# Changing a nanobody against a Methanomicrobiaceae protein

Our target is a pre-peptidase C-terminal domain-containing protein from Methanomicrobiaceae.

Target sequence: MALIIAAVLTPFGAAQGTIAELDGYTIAPAADENRGLVELQRNDATISQGERDRYSHTVPSGTSQMNIDLNWGNSANSLFLTISAPTSAIGTFHDADDGAIDGRIHITISKSPCIEAGTWEFVVYGEKVSGKEDYTFGWI

Starting nanobody, numbered sequentially along the chain: QVQLVESGGGLVRTGGSLRLSCAASGSFLSNHPVKWYRQAPGLQREWIATIKIGGPNSYASSVEGRFTGSRENEETVYLYLNNLEPEDTAVYYCEVHVRENKIDYWGQGTQVTVSS

Co-folded model of the target and the binder:
Amino acid sequence: MALIIAAVLTPFGAAQGTIAELDGYTIAPAADENRGLVELQRNDATISQGERDRYSHTVPSGTSQMNIDLNWGNSANSLFLTISAPTSAIGTFHDADDGAIDGRIHITISKSPCIEAGTWEFVVYGEKVSGKEDYTFGWI
Amino acid sequence: QVQLVESGGGLVRTGGSLRLSCAASGSFLSNHPVKWYRQAPGLQREWIATIKIGGPNSYASSVEGRFTGSRENEETVYLYLNNLEPEDTAVYYCEVHVRENKIDYWGQGTQVTVSS
Repeated sequence: MALIIAAVLTPFGAAQGTIAELDGYTIAPAADENRGLVELQRNDATISQGERDRYSHTVPSGTSQMNIDLNWGNSANSLFLTISAPTSAIGTFHDADDGAIDGRIHITISKSPCIEAGTWEFVVYGEKVSGKEDYTFGWI
Repeated sequence: QVQLVESGGGLVRTGGSLRLSCAASGSFLSNHPVKWYRQAPGLQREWIATIKIGGPNSYASSVEGRFTGSRENEETVYLYLNNLEPEDTAVYYCEVHVRENKIDYWGQGTQVTVSS
């Protein structure tokens, strides 16, 4: 019982929607409630094959989670999202990682008691893009 | 109709530097991200830099640390090419994609030639 069955709970995120656990962070599909929110931190951009597009965001102290949405809507093209916390490399995420191949990466990053305050960096990468692909990228 | 004009190319020796300019009338460049591409003989056109209105610029790994983009006035975006190598020999283009109407604006290009 005490093990908490780390073995049983190792896929606990996957069985309960967790995509990954990395460096104390939990990454999970974001809730649909983020739809329709005011998108003050939304970026509208365009990417082509092999292009990298960088973003940074300063997270205030006391933040328990961050919701991230990269949406290009075209599942025939492939974009990757790489996320770096101030002192940790979180990882690179793909279309299917939030449970659907729909041209979207929509995830929540959390850590107890808070995610790191400071400058987070994001890289959107055109892994396979025919022509140009329009996307939106943002966080809450 | 907006026209983009690149300038600043030329012949330099290995290790040299150039400053490329992308110019357009009015505030067109100050309202859009500007991308730089290059095309070497016999190769496909490749993306090398994105100069945003806000936030960090982005660079291809082949040029990062050597090339720096800047916005120094409303009508011009610059790309500073430092520590040039023969492999940087190419025609350099600036480009703006207007997302609202899906129109791509390209310049005619400026030649950069790096001699050994």

Every structure and every shift in binding here is a computational prediction, unconfirmed by measurement.

## Round 1: Asp104→Leu

In the prediction, Asp104→Leu appears to compromise binding severely. The binder's Asp104, in the CDR3 loop, rests against the target's Lys132, and with leucine there the nanobody has no reliable placement. Leucine is similar in size but uncharged, so we can suspect that the lysine favors a negative neighbor. The starting design remains our baseline.

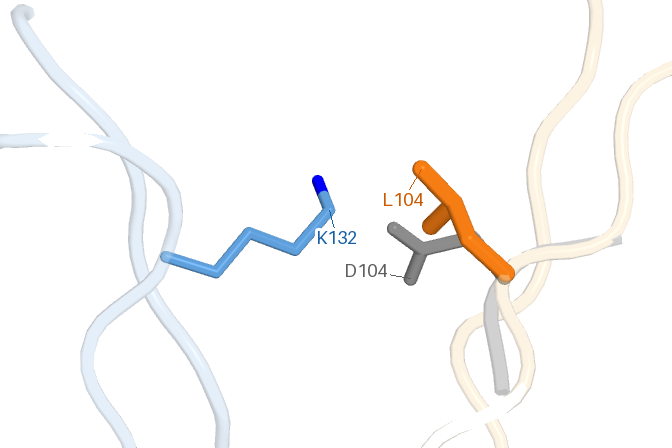
Asp104→Leu is overlaid on the earlier pose beside target Lys132, with the old side chain gray, the new one orange and the target blue. The close-ups each come from a single predicted structure, whose polar contacts are dashed; the discussion ignores those that don't recur across predictions.

## Round 2: Lys52→Arg

The Lys52→Arg variant is predicted to bind far worse. In CDR2, the binder's Lys52 hydrogen-bonds to the backbone of target Arg54; the variant yields no convincing complex. Both side chains are positive, so the trouble may be arginine's broader tip and different bonding geometry. We keep lysine.

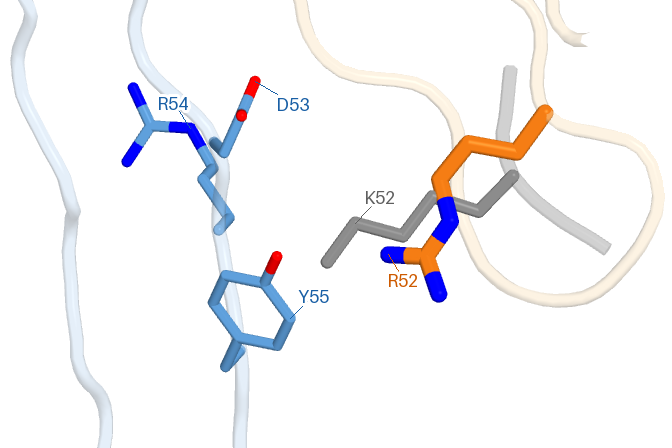
Lys52→Arg is shown with target Asp53, Arg54 and Tyr55.

## Round 3: Lys35→Asn

What Lys35→Asn does to modelled binding is weaken it sharply. Lys35, in the binder's CDR1, makes a salt bridge with target Glu51 and a hydrogen bond to the backbone of target Thr46. With asparagine, the docking becomes uncertain. A short, neutral side chain cannot form that bridge and probably cannot span these partners, so lysine stays.

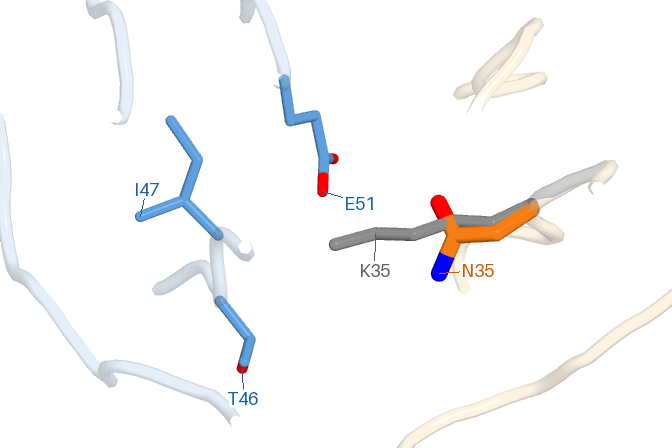
Lys35→Asn is laid onto the earlier pose near target Thr46, Ile47 and Glu51.

## Round 4: Asp104→Ala

Here's what Asp104→Ala does to this binder: it greatly lowers predicted affinity. Where aspartate lies against target Lys132, alanine leaves us without a trustworthy structure. A small nonpolar residue now fails as a larger one does, which points toward the missing carboxylate as the cause. The baseline holds.

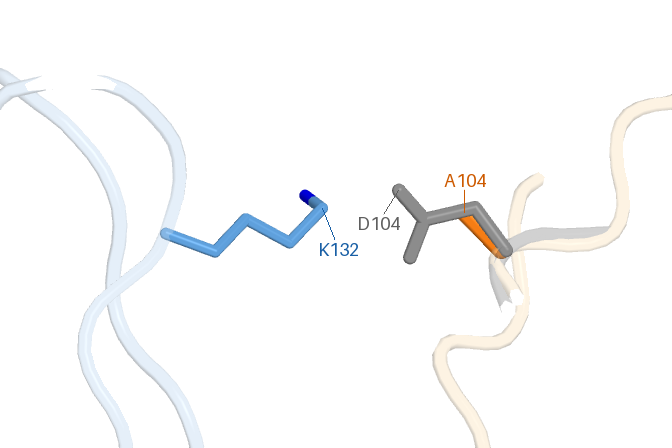
Asp104→Ala is superimposed on the earlier pose next to target Lys132.

## Round 5: Asp104→Glu

It seems that Asp104→Glu, placed in the baseline, is about neutral for computed binding. Glutamate leans on target Lys132 just as aspartate does, and the binder's Arg99 gains a salt bridge to target Asp44. Extra length is apparently tolerated when the charge is preserved. With no clear gain, though, we stay with aspartate.

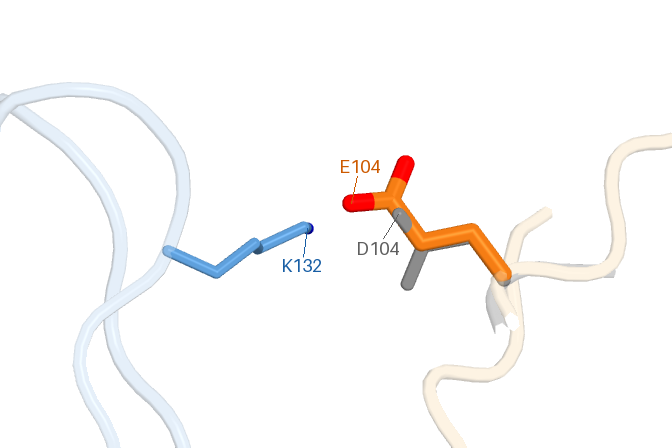
Asp104→Glu appears beside target Lys132.

## Round 6: Ser58→Ala and Asp104→Glu

In the prediction, Ser58→Ala together with Asp104→Glu appears to boost binding. In the binder's CDR2, Ser58 hydrogen-bonds to the backbone of target Arg52 and Arg54; alanine gives that up and settles against target Glu51. Over in CDR3, Glu104 now forms a salt bridge with target Lys132.

Notice that the neighbors adjust. In the binder's framework, Tyr37 gains packing against target Lys132, and Trp47 trades target Arg52 for Ser48 and Gly50. The binder's Lys35 loses its packing against target Glu51, and its Lys52 loses the backbone bond to target Arg54.

Glutamate alone makes little difference, so perhaps alanine permits a better seating, on its own or with glutamate's help. We carry both changes forward as the new baseline.

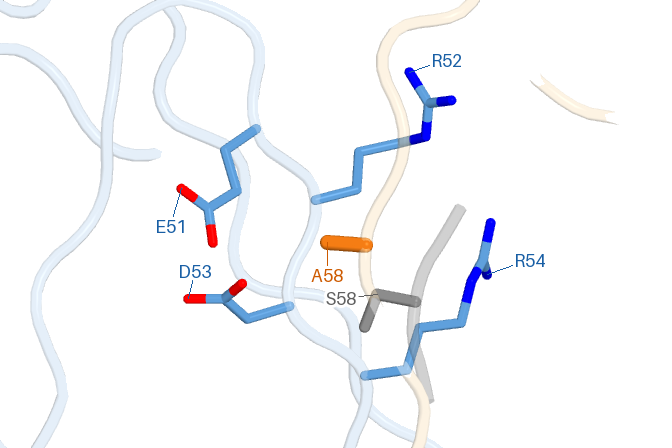
Ser58→Ala is shown with target Glu51, Arg52, Asp53 and Arg54.

## Round 7: Thr50→Val

The Thr50→Val variant is expected to bind much more weakly. The binder's Thr50, in CDR2, hydrogen-bonds to target Glu51, and with valine no dependable binding arrangement emerges. Valine has nearly the same shape, with a methyl in place of the hydroxyl, so that hydrogen bond is the likely loss. We keep threonine.

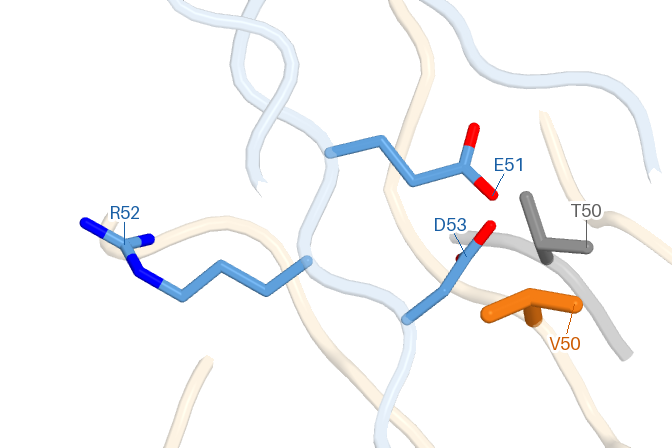
Thr50→Val appears near target Glu51, Arg52 and Asp53.

## Round 8: Lys35→Tyr

What Lys35→Tyr does to predicted binding is weaken it greatly. Tyrosine keeps this CDR1 position's hydrogen bond to the backbone of target Thr46, and it lies against target Thr46 and Lys132. But the salt bridge to target Glu51 is gone, as are those from binder Arg99 to target Asp134 and from binder Glu104 to target Lys132. Aromatic packing seems a poor exchange for those charge pairs, and lysine stays.

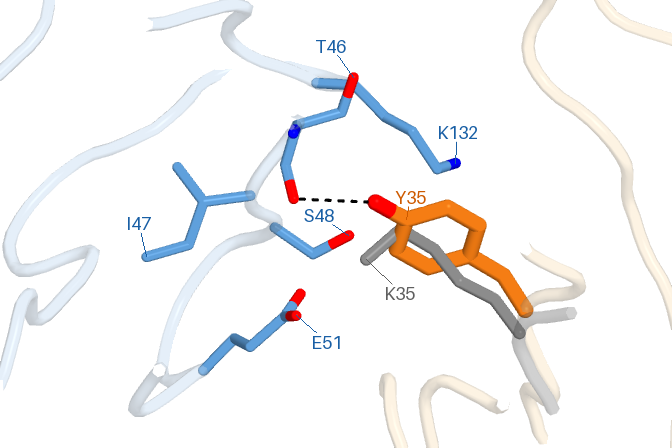
Lys35→Tyr is shown among target Thr46, Ile47, Ser48, Glu51 and Lys132.

## Round 9: Ala58→Asn

Here's what Ala58→Asn does: it lowers computed affinity. Alanine's contact with target Glu51 gives way to an asparagine that touches target Asp53 and hydrogen-bonds to the backbone of target Arg54.

Several starting contacts return: binder Lys35 against target Glu51, binder Trp47 against target Arg52, and the bond from binder Lys52 to the target backbone. Meanwhile the binder's Tyr37, Trp47 and Lys52 lose packing against target Lys132, Ser48 and Asp53, respectively. A polar residue at 58 may pull the nanobody back toward its earlier seating, so an added hydrogen bond need not help. We keep alanine.

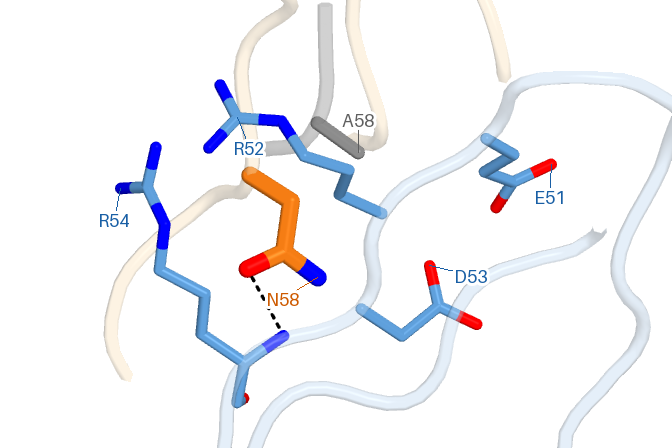
Ala58→Asn appears with target Glu51, Arg52, Asp53 and Arg54.

## Round 10: His97→Leu

It seems that His97→Leu is highly unfavorable to modelled binding. The binder's His97, in CDR3, touches target Thr46 and Lys132 and hydrogen-bonds to target Asp134. The leucine variant cannot be placed with confidence. Leucine offers bulk but no hydrogen-bonding group, which probably suits this polar patch badly. Histidine remains.

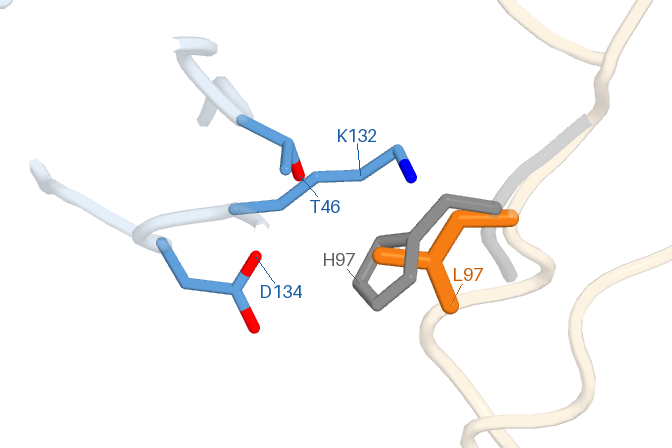
His97→Leu is overlaid on the earlier pose with target Thr46, Lys132 and Asp134.

## Round 11: Val98→Leu

In the prediction, Val98→Leu appears to be roughly neutral. We are just one step along the binder's CDR3, yet neither valine nor leucine makes a lasting contact with the target. That plausibly explains why the extra carbon matters so little. The baseline keeps valine.

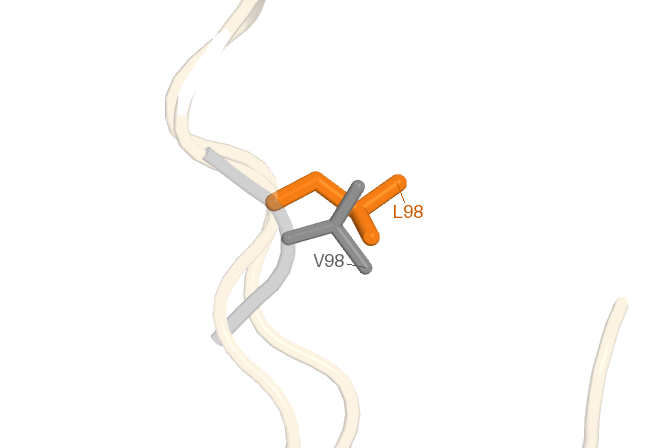
Val98→Leu is shown with no target residue close enough to draw.

## Round 12: Arg99→Ser and Glu104→Tyr

The variant with Arg99→Ser and Glu104→Tyr is predicted to bind far worse. In the baseline's CDR3, Arg99 lies against target Asp44, pairs with target Asp134 and hydrogen-bonds to the backbone of target Ala45 and Tyr135. The binder's Glu104 pairs with target Lys132.

With both charges removed, we get no credible complex. Either loss could be responsible, and this round cannot separate them. We take neither change.

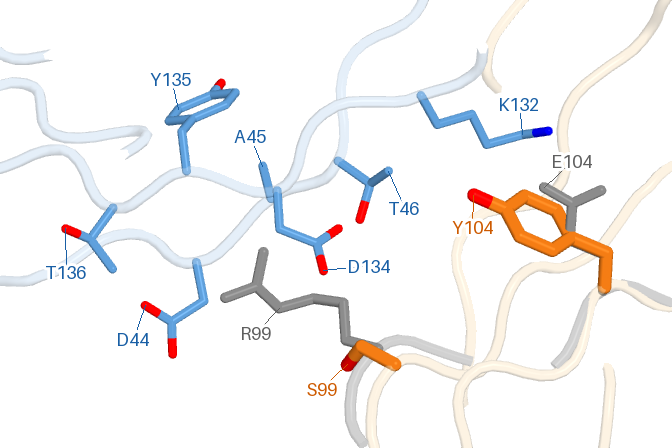
Arg99→Ser and Glu104→Tyr are laid onto the earlier pose near target Asp44, Ala45, Lys132, Asp134 and Tyr135.

## Round 13: Gly55→Leu

What Gly55→Leu does to predicted binding is strengthen it. The binder's Gly55, in CDR2, has no side chain and no persistent contact with the target. Leucine reaches the target's Tyr55, which happens to share its number. Laying a nonpolar side chain against that aromatic residue probably buries extra surface while leaving the polar network in place. Leu55 joins the baseline.

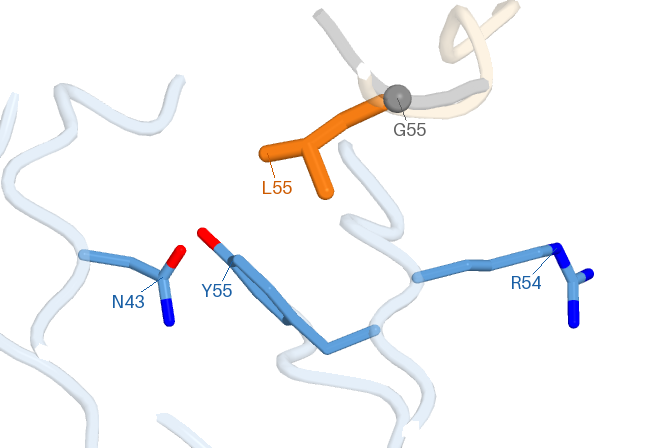
Gly55→Leu is shown with target Asn43, Arg54 and Tyr55.

## Round 14: Leu55→Tyr and Glu104→Arg

Here's what Leu55→Tyr and Glu104→Arg do together: they lower expected affinity drastically. The baseline has Leu55 against target Tyr55 and Glu104 bridging to target Lys132; the variant has no well-defined position on the target. Arginine could repel the lysine, and tyrosine could be too bulky in CDR2, but we cannot assign blame from the pair. Both are set aside.

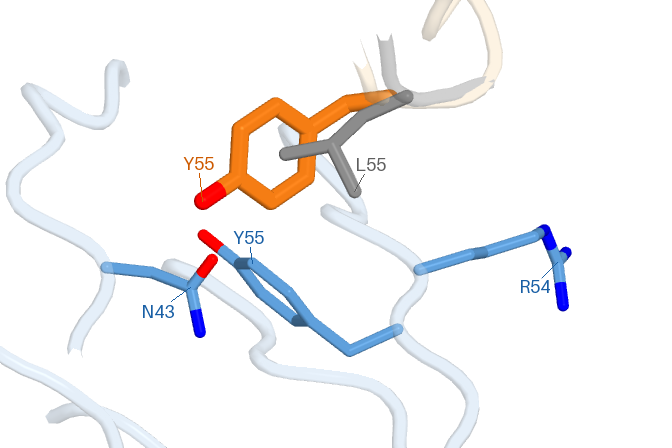
The binder's Leu55→Tyr is superimposed on the earlier pose near target Asn43, Arg54 and Tyr55.

## Round 15: Glu104→Arg

It seems that Glu104→Arg alone is strongly unfavorable to computed binding. The acid that pairs with target Lys132 becomes a positive residue, and again no reliable complex emerges. Charge repulsion is a reasonable reading. This change is enough to account for the previous round, which leaves the effect of tyrosine at binder position 55 unknown. We keep glutamate.

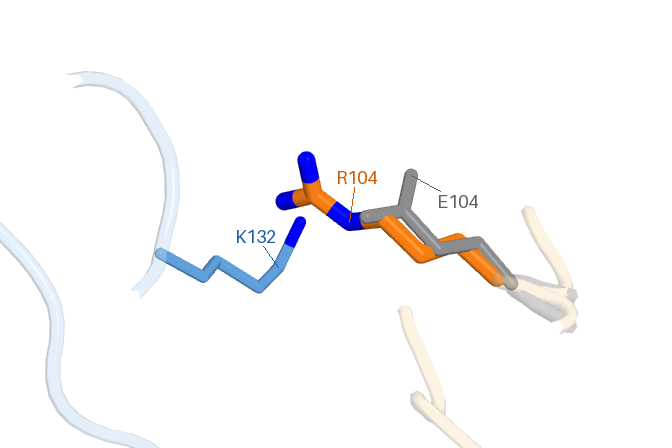
Glu104→Arg is overlaid on the earlier pose beside target Lys132.

## Round 16: Thr50→Val

In the prediction, Thr50→Val appears to compromise binding in the baseline that now carries Leu55. This time we have a structure to inspect: valine only grazes target Glu51, where threonine makes a hydrogen bond. The binder's Tyr37 also loses its hydrogen bond to target Ser48, and both it and binder Lys35 lose packing against target Lys132.

The penalty is milder than in round 7, perhaps because Leu55 helps hold the complex together. The hydroxyl still seems to matter, and threonine stays.

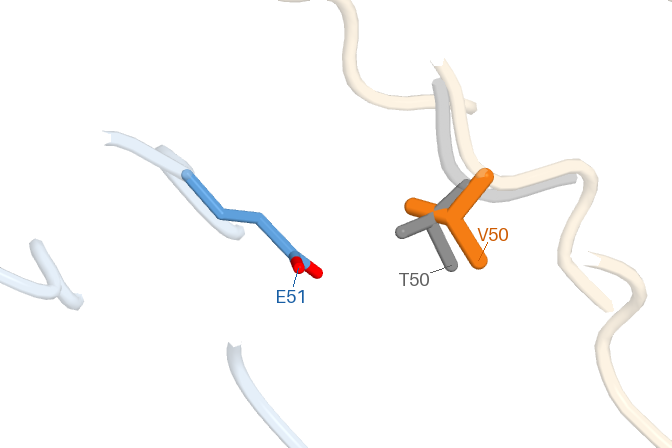
Thr50→Val appears beside target Glu51.

## Round 17: Thr50→Ile and Lys52→Asn

The variant with Thr50→Ile and Lys52→Asn is modelled as binding far worse. In the baseline's CDR2, Thr50 hydrogen-bonds to target Glu51, and Lys52 now makes a salt bridge with target Asp53. Isoleucine has no hydroxyl, asparagine has no charge, and the variant finds no convincing fit. Both target acids probably lose a partner, though we cannot say which loss costs more. The baseline stands.

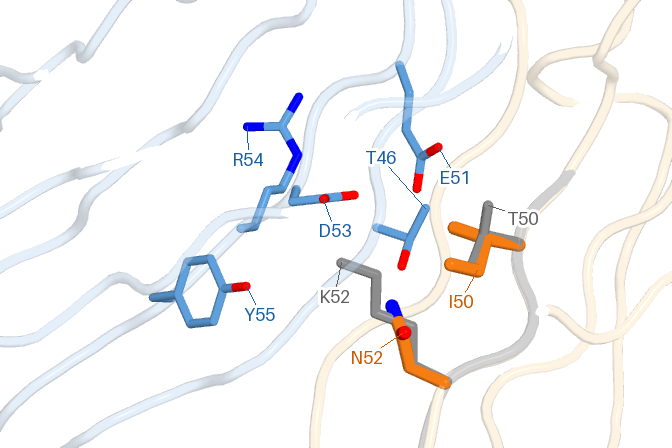
Thr50→Ile and Lys52→Asn are laid onto the earlier pose with target Thr46, Glu51, Asp53, Arg54 and Tyr55.

## Round 18: Arg99→Ser

What Arg99→Ser does to computed binding is weaken it severely. In this baseline, the binder's Arg99 forms salt bridges with target Asp44 and Asp134 and hydrogen-bonds to the backbone of target Ala45 and Tyr135. Serine merely brushes target Thr46 and Asp134. It presumably lacks the reach and charge to engage both target strands, and the loss is large even with Glu104 intact. We keep arginine.

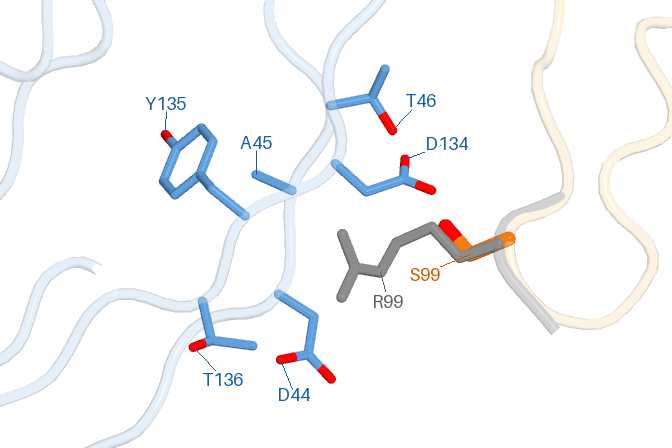
Arg99→Ser is shown with target Asp44, Ala45, Thr46, Asp134, Tyr135 and Thr136.

## The design with Gly55→Leu, Ser58→Ala and Asp104→Glu

Our best design carries these three changes and is predicted to bind far better than the starting nanobody, with a confidently modelled interface.

Final sequence: QVQLVESGGGLVRTGGSLRLSCAASGSFLSNHPVKWYRQAPGLQREWIATIKIGLPNAYASSVEGRFTGSRENEETVYLYLNNLEPEDTAVYYCEVHVRENKIEYWGQGTQVTVSS

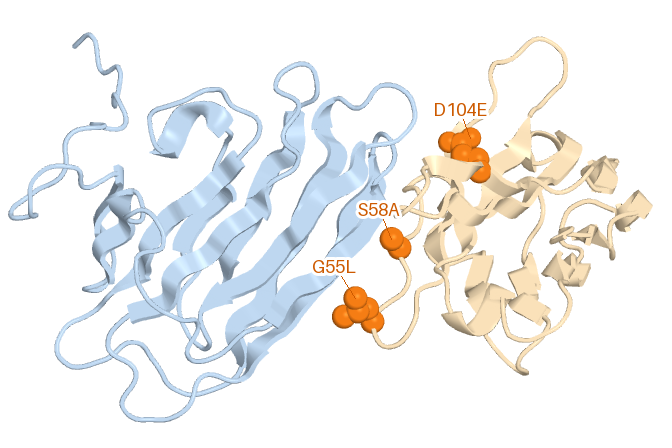
The whole final complex shows the target in pale blue and the binder in pale orange, with the side chains from Gly55→Leu, Ser58→Ala and Asp104→Glu as orange spheres.

So what does this target want? The site is mostly strands, rich in charged side chains, and the predictions favor a binder that complements them. That means Lys35 and the hydroxyl of Thr50 for target Glu51, Lys52 for target Asp53, Arg99 for target Asp44, Asp134 and the nearby backbone, and a hydrogen-bonding His97 beside target Asp134. Opposite target Lys132, they favor an acid at binder position 104, either aspartate or glutamate.

Around that polar core, the predictions favor a small alanine at binder position 58, seen here alongside Glu104, and a leucine at 55 to meet the target's Tyr55. The binder's Tyr37, Trp47, Pro56, Glu95 and Lys102 also contact the target, although no round tests them.

The predictions argue against removing or reversing the tested charges, replacing Thr50 or His97 with nonpolar residues, and putting asparagine at 58. They also call for care with swaps that look conservative: arginine for Lys52 keeps the charge, valine for Thr50 keeps the shape, and both are expected to weaken binding.